Substitutions in a minibinder against a Sinomicrobium protein

The target was a carboxypeptidase regulatory-like domain-containing protein from Sinomicrobium.

Target sequence: MKKHAFYGIFFLALFFSHAGFSSGFPSAYVFSPVVTGNTIEVRITYVDIHGNPAQGNVMVSGLYAVDQDSGETYYADREGIFQIPEGTYRFDAERTGPWEGIVPKVETIVAGEPYVVVELTHWYE

Starting binder: MIIKAENFEATFLFDRDGRVQSIIIYYKDRRFLLLPRRDGSGFEIFEKVDGKYRPLTDEEFRAAFQ

A model of the two together, with the target as the first chain:
Amino acid sequence: MKKHAFYGIFFLALFFSHAGFSSGFPSAYVFSPVVTGNTIEVRITYVDIHGNPAQGNVMVSGLYAVDQDSGETYYADREGIFQIPEGTYRFDAERTGPWEGIVPKVETIVAGEPYVVVELTHWYE
Amino acid sequence: MIIKAENFEATFLFDRDGRVQSIIIYYKDRRFLLLPRRDGSGFEIFEKVDGKYRPLTDEEFRAAFQ
């Protein structure tokens, strides 16, 4: 192992060492968690227009997915996460400004553990 | 934020609130994606292989850096 690769690994170890911030706080009330077992959790990762990792801040909001068979539109939650049935979707976003956006993408979603990751192209000028 | 060393590159992407949205790590031609768990307990770890993201266990991830 070369010295420089060791420093990178050491940094990763330091970064992950504080993963113990979870604190249990139960809900004060119980509602039936009627889980829609027919939905898939989908999370978005971003690359730039060259396919390289996106960096900085992603200011895009209003992510949505349009079912290509039914025309149904599903919106991502506040954290940018989708809960949608299996199917073929066009992923897109509301334009948040003239200088930033994503390239719409058609993706077929099937179940995957722990969730499905969809890669979108993020651009800004 | 990009952190570079020999055969190692970590790229941080942040959301609108300044929280980490994702981390992409290159090491020795392997590419990893780290996504924060919703409960704040750490990261889900994936490797990009043949254009697809495949989950890794913590042990598999650590072994990649041996």

Every structure here was computed, and every statement about binding is a prediction from a modeled interface score, not a measurement.

The first mutant, with aspartate in place of Glu6 and alanine in place of Leu33, was a poorer predicted binder than the start. Loop position 6 only grazed the target either way. Leu33, on the fourth strand, had rested against the target's Thr45, which alanine scarcely reached. The binder shifted, and its Tyr53 lost Thr45 and a hydrogen bond to the target's Glu119, suggesting that the leucine's bulk had helped seat it.

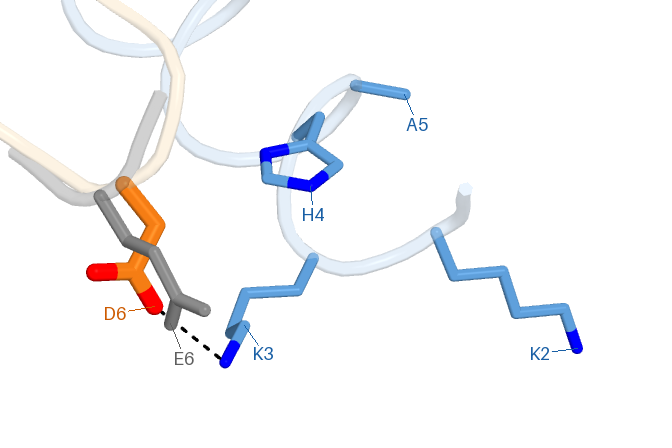
Aspartate in place of Glu6 near target Lys2, His4 and Ala5, with the old side chain gray, the new one orange and target residues blue. Dashes in these pictures mark polar contacts in a single prediction; the discussion ignores those that don't recur across predictions.

With lysine in place of Phe12 and asparagine in place of Phe65, computed binding went down sharply. Phe12, on the second strand, had lain against the target's Phe15. In a shifted pose, lysine met Phe16 instead, while Asn65 in the binder's helix hydrogen-bonded to the backbone of target Ile9 and Phe10. Polar groups were probably poor replacements for aromatic rings along this greasy target helix.

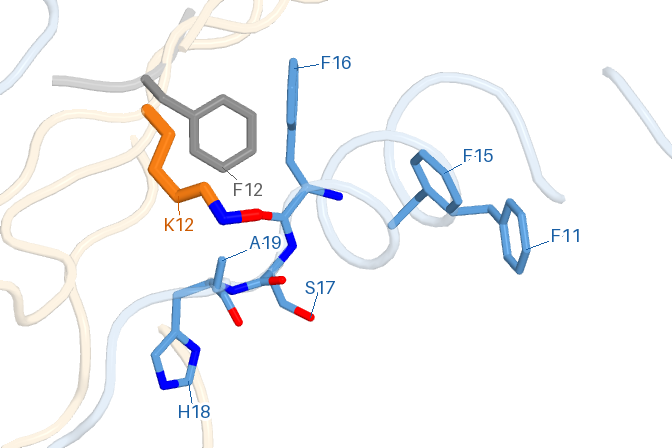
Lysine in place of Phe12, with target Phe11, Phe15 and Phe16.

Tryptophan in place of Tyr27, together with leucine in place of Phe61, was inferior by the score. The larger ring on the third strand reached the target's Phe6, where tyrosine had only brushed Ile9, and the binder moved. Position 61 made no lasting target contact in either form, so the contacts did not explain the decline.

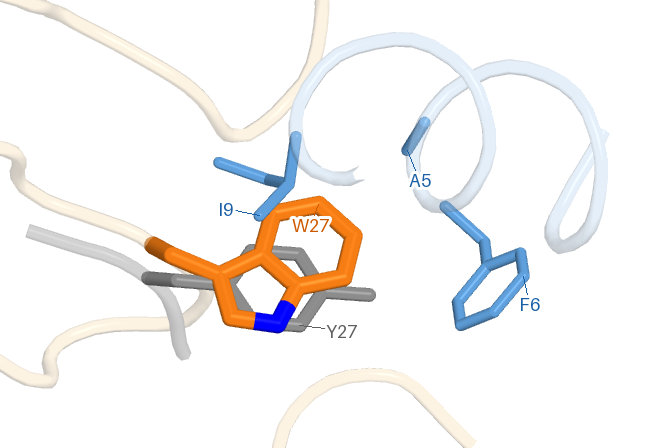
Tryptophan in place of Tyr27, with target Ala5, Phe6 and Ile9.

A mutant carrying histidine in place of Phe8 and aspartate in place of Leu35 was expected to be a much weaker binder. It could not be placed reliably on the target. Phe8, on the second strand, had covered the target's Gly8 and Leu12, and Leu35, on the fourth, had leaned on Arg43 and Tyr115. Making either hydrophobic contact polar could have been responsible.

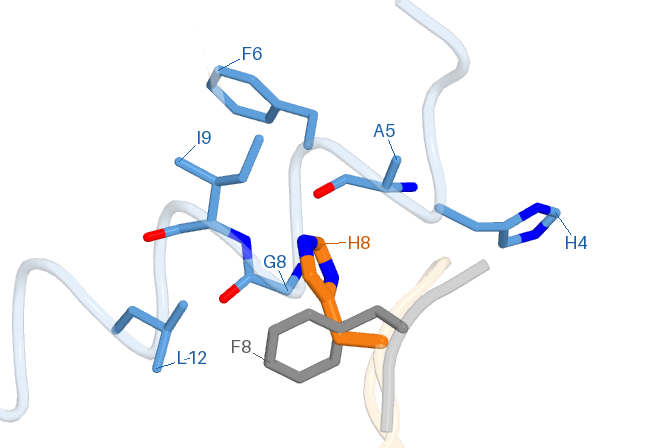
Histidine in place of Phe8, overlaid on the earlier pose near target Gly8 and Leu12.

Serine in place of Arg16 and phenylalanine in place of Arg38 made a far poorer predicted binder, again with an uncertain position. Both arginines sat in loops. Arg16 had touched the target's Met59 and hydrogen-bonded to Ser61. Arg38 had formed salt bridges with target Asp77 and Glu79, which may have outweighed repulsion from the nearby Arg43, and which phenylalanine could not make.

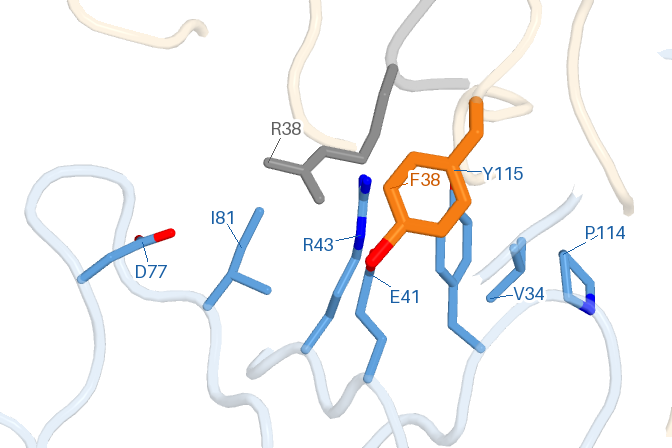
Phenylalanine in place of Arg38, with target Arg43, Asp77 and Ile81.

Computed binding went up with valine in place of both Ile25 and Tyr26. On the third strand, Val25 reached the target's Leu12 less well than isoleucine had, and Val26 gave up the tyrosine's contact with Pro53, which the binder's Arg31 took over. Valine favors strands and may have steadied the sheet, though the contacts offered no clear reason for the gain. This mutant became the working design.

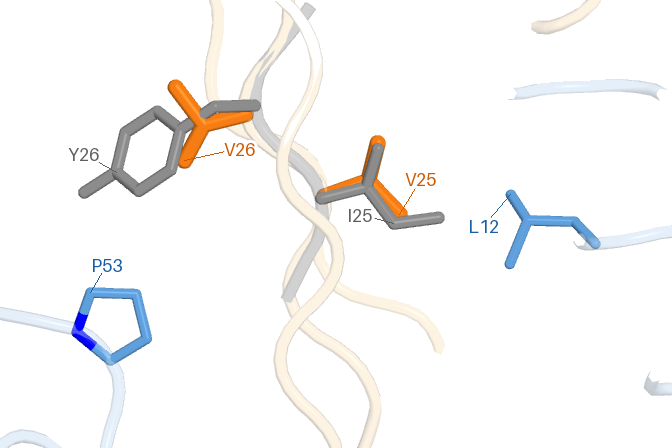
Valines in place of Ile25 and Tyr26, with target Leu12 and Pro53.

Threonine in place of Met1 and methionine in place of Arg31 gave a mutant inferior to that design by the score. Position 1 had no persistent target contact before or after. On the fourth strand, Met31 still touched the target's Pro53 but could not supply the arginine's hydrogen bond to the Gly51 backbone, the likeliest cost.

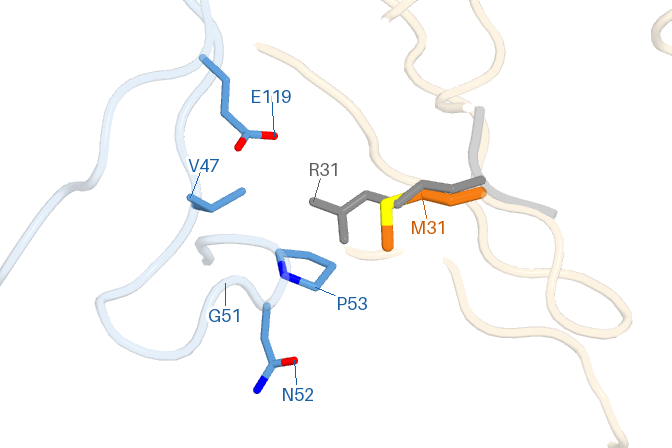
Methionine in place of Arg31, with target Gly51 and Pro53.

With glutamine in place of Leu13 and asparagine in place of Glu44, the binder was expected to be much weaker. Leu13 had nestled among the target's Tyr46 and Ala54 through Val58. Glutamine traded this for a hydrogen bond to the Ala54 backbone, and the neighboring binder residue Phe14 lost its backbone pairing with target Gly56 and Val58. Asn44, on the fifth strand, kept its contacts and added a hydrogen bond to the target's Tyr115, so the leucine's removal seemed the main problem.

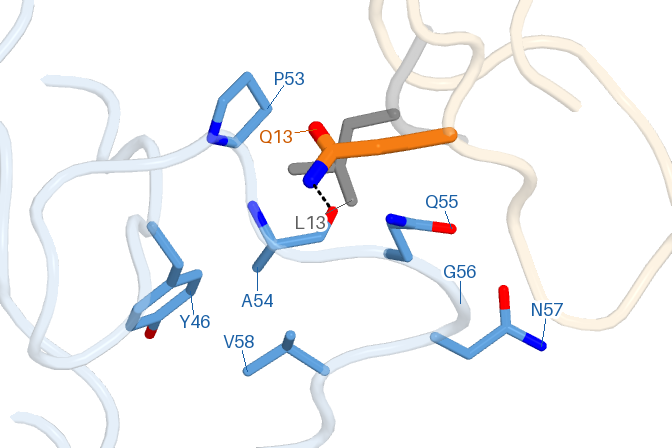
Glutamine in place of Leu13, with target Tyr46 and Pro53 through Val58.

Computed binding dropped steeply with tryptophan in place of Ala10 and methionine in place of Glu44, and no dependable complex emerged. Ala10, on the second strand, had just skimmed the target's Leu12, and Glu44 had lain along Pro114 and Tyr115. Tryptophan may have been too bulky, but its effect could not be separated from the methionine's.

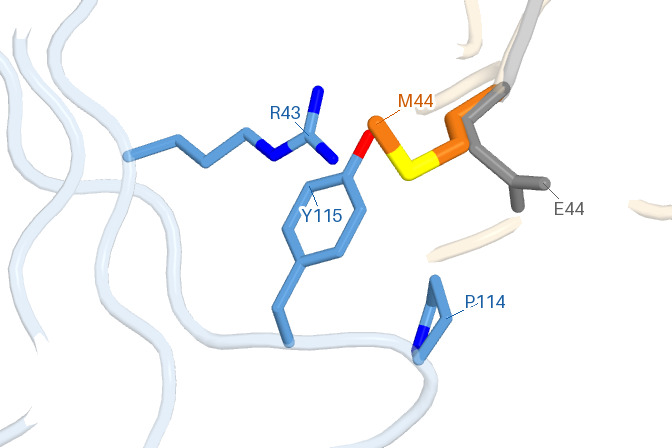
Methionine in place of Glu44, overlaid on the earlier pose near target Pro114 and Tyr115.

The mutant with valine in place of Ser41 and glutamate in place of Phe43 was a poorer predicted binder. Loop residue Val41 gained only a glancing contact with the target's Phe21. On the fifth strand, Phe43 had met both Phe16 and Phe21 of the target, whereas glutamate kept only Phe21. A charge probably suited these aromatic surroundings badly.

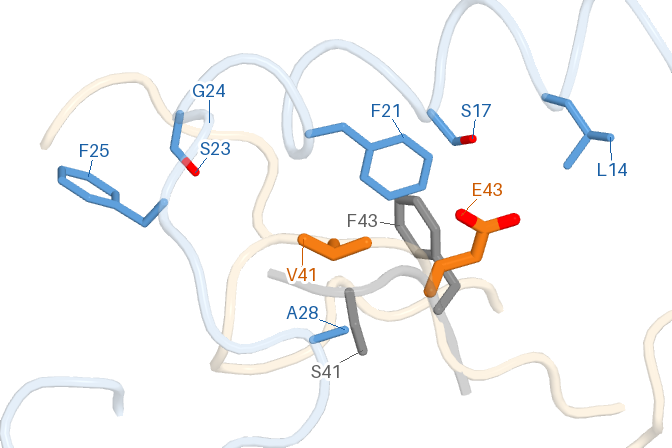
Glutamate in place of Phe43 and valine in place of Ser41, near target Phe21.

Lysine in place of Arg37, paired with asparagine in place of Glu44, was inferior by the score. Either basic residue in the loop hardly reached the target's Arg43. Asn44 again stayed against target Pro114 and Tyr115 and hydrogen-bonded to the latter. Nothing in these contacts accounted for the drop.

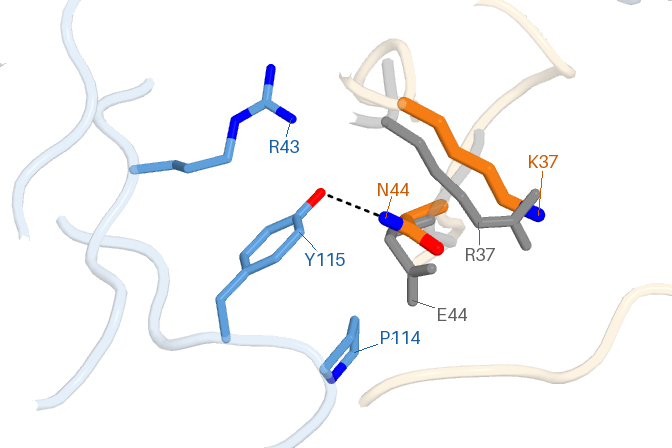
Asparagine in place of Glu44 and lysine in place of Arg37, with target Arg43, Pro114 and Tyr115.

Tyrosine in place of Glu6 and serine in place of Tyr53 produced a far poorer predicted binder, with no trustworthy placement. Glu6 had been marginal, but Tyr53, on the sixth strand, had spanned the target's Thr45, Val117 and Glu119. Serine was presumably too small to cover that stretch of sheet.

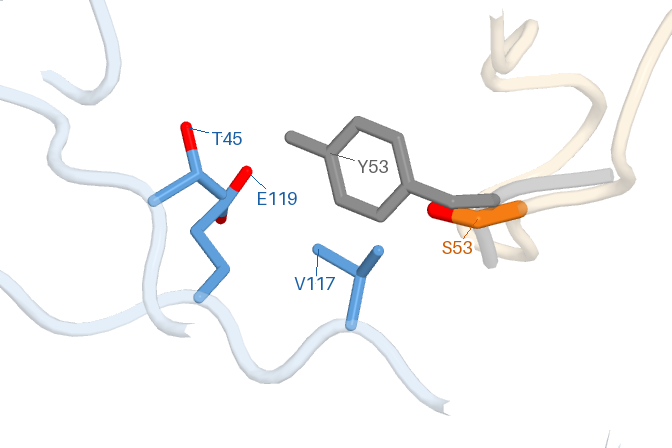
Serine in place of Tyr53, overlaid on the earlier pose near target Thr45, Val117 and Glu119.

Computed binding went down with phenylalanine in place of Leu34 and asparagine in place of Glu44. Phe34, on the fourth strand, met the target's Phe16 just as leucine had. Asn44 hydrogen-bonded to target Tyr115 but left Pro114, and the binder's Tyr53 no longer lay against Glu119. The extra bulk reached no new partner, and the asparagine's hydrogen bond again came with no net benefit.

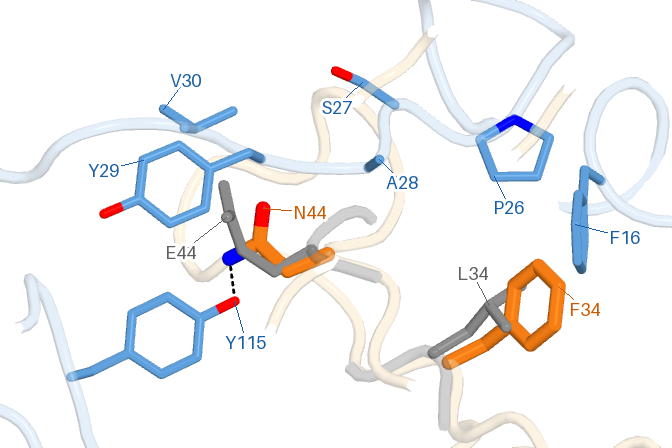
Asparagine in place of Glu44 and phenylalanine in place of Leu34, with target Phe16 and Tyr115.

With tyrosine in place of Phe14 and phenylalanine in place of Tyr53, the mutant was expected to be a stronger binder. Tyr14 preserved the second strand's backbone pairing with target Gly56 and Val58 and added contact with Asn57. Phe53 gave up the hydrogen bond to target Glu119 but still covered it, Thr45 and Val117, suggesting that the ring mattered more than the hydroxyl. Neither substitution was tested alone, and both passed into the working design.

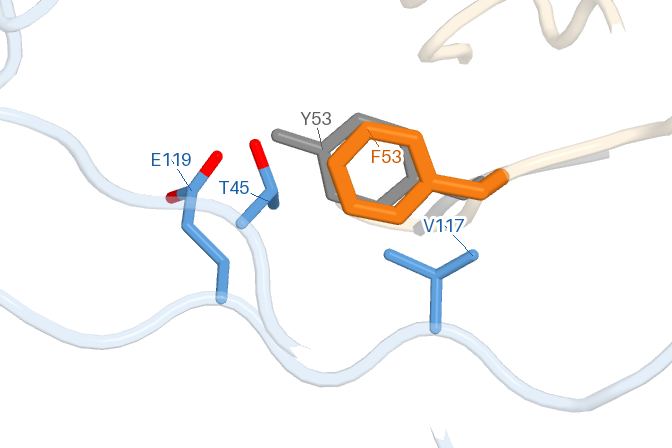
Phenylalanine in place of Tyr53, with target Thr45, Val117 and Glu119.

Lysine in place of Arg38 and alanine in place of Phe46 made a poorer predicted binder than the new working design. Lysine kept the salt bridge to the target's Asp77 but not to Glu79. Phe46, on the fifth strand, had bridged target Pro114, Tyr115 and Val117, while alanine only grazed Tyr115. The binder shifted, and either loss could have contributed.

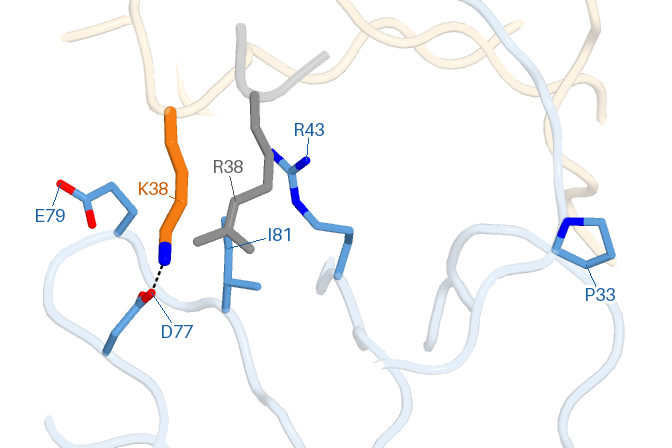
Lysine in place of Arg38, with target Arg43, Asp77, Glu79 and Ile81.

Tyrosine in place of Glu44 and valine in place of Phe53 left the mutant far inferior by the score, without a credible pose. Tyrosine may have crowded the target's Pro114 and Tyr115. Valine, like serine before it, probably could not match a ring's reach across target Thr45, Val117 and Glu119.

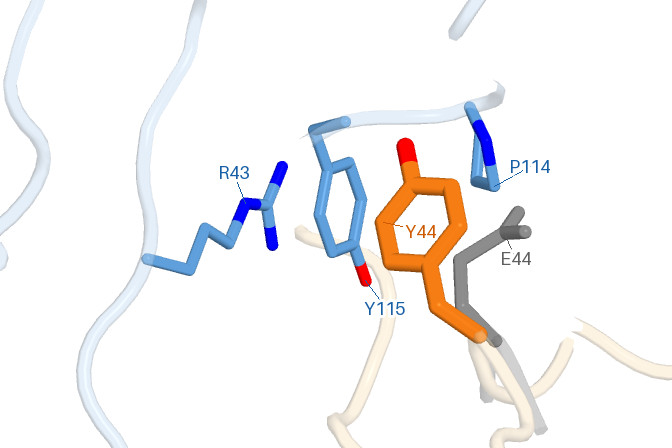
Tyrosine in place of Glu44, overlaid on the earlier pose near target Pro114 and Tyr115.

The best design overall therefore differed from the start by Tyr14, Val25, Val26 and Phe53. It was a far better predicted binder, with a confidently modeled interface.

Final binder: MIIKAENFEATFLYDRDGRVQSIIVVYKDRRFLLLPRRDGSGFEIFEKVDGKFRPLTDEEFRAAFQ

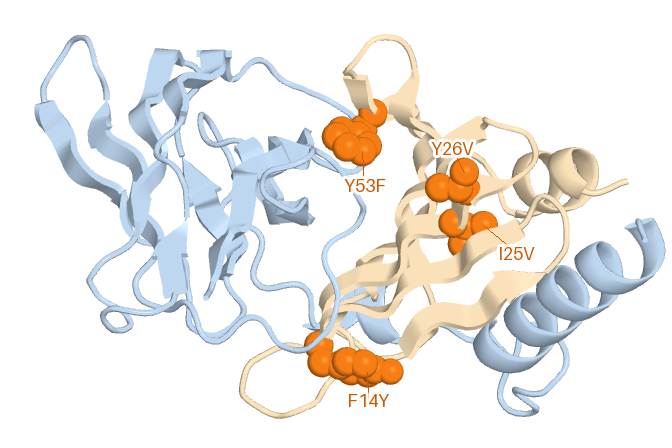
The final complex, with the target pale blue, the binder pale orange and the substituted side chains as orange spheres.

Because substitutions came in pairs, the preferences at single positions remained inferences. The predictions favored a binder strand paired with the target's Gly56 and Val58, with leucine at 13 and an aromatic residue at 14. They favored phenylalanines at binder positions 8, 12 and 43 against the target's hydrophobic helix, and leucines at 33 and 35 with aromatic rings at 46 and 53 over the surface around target Thr45, Tyr115 and Val117. Arginine was preferred at 16, 31 and 38, facing the target's Ser61, its Gly51 backbone, and Asp77 and Glu79, respectively. Small valines suited binder positions 25 and 26, and no mutant that replaced Glu44 improved. The changes to avoid were making the hydrophobic contacts polar, shrinking the side chains at 33, 46 or 53, and trading a close nonpolar fit for a new hydrogen bond.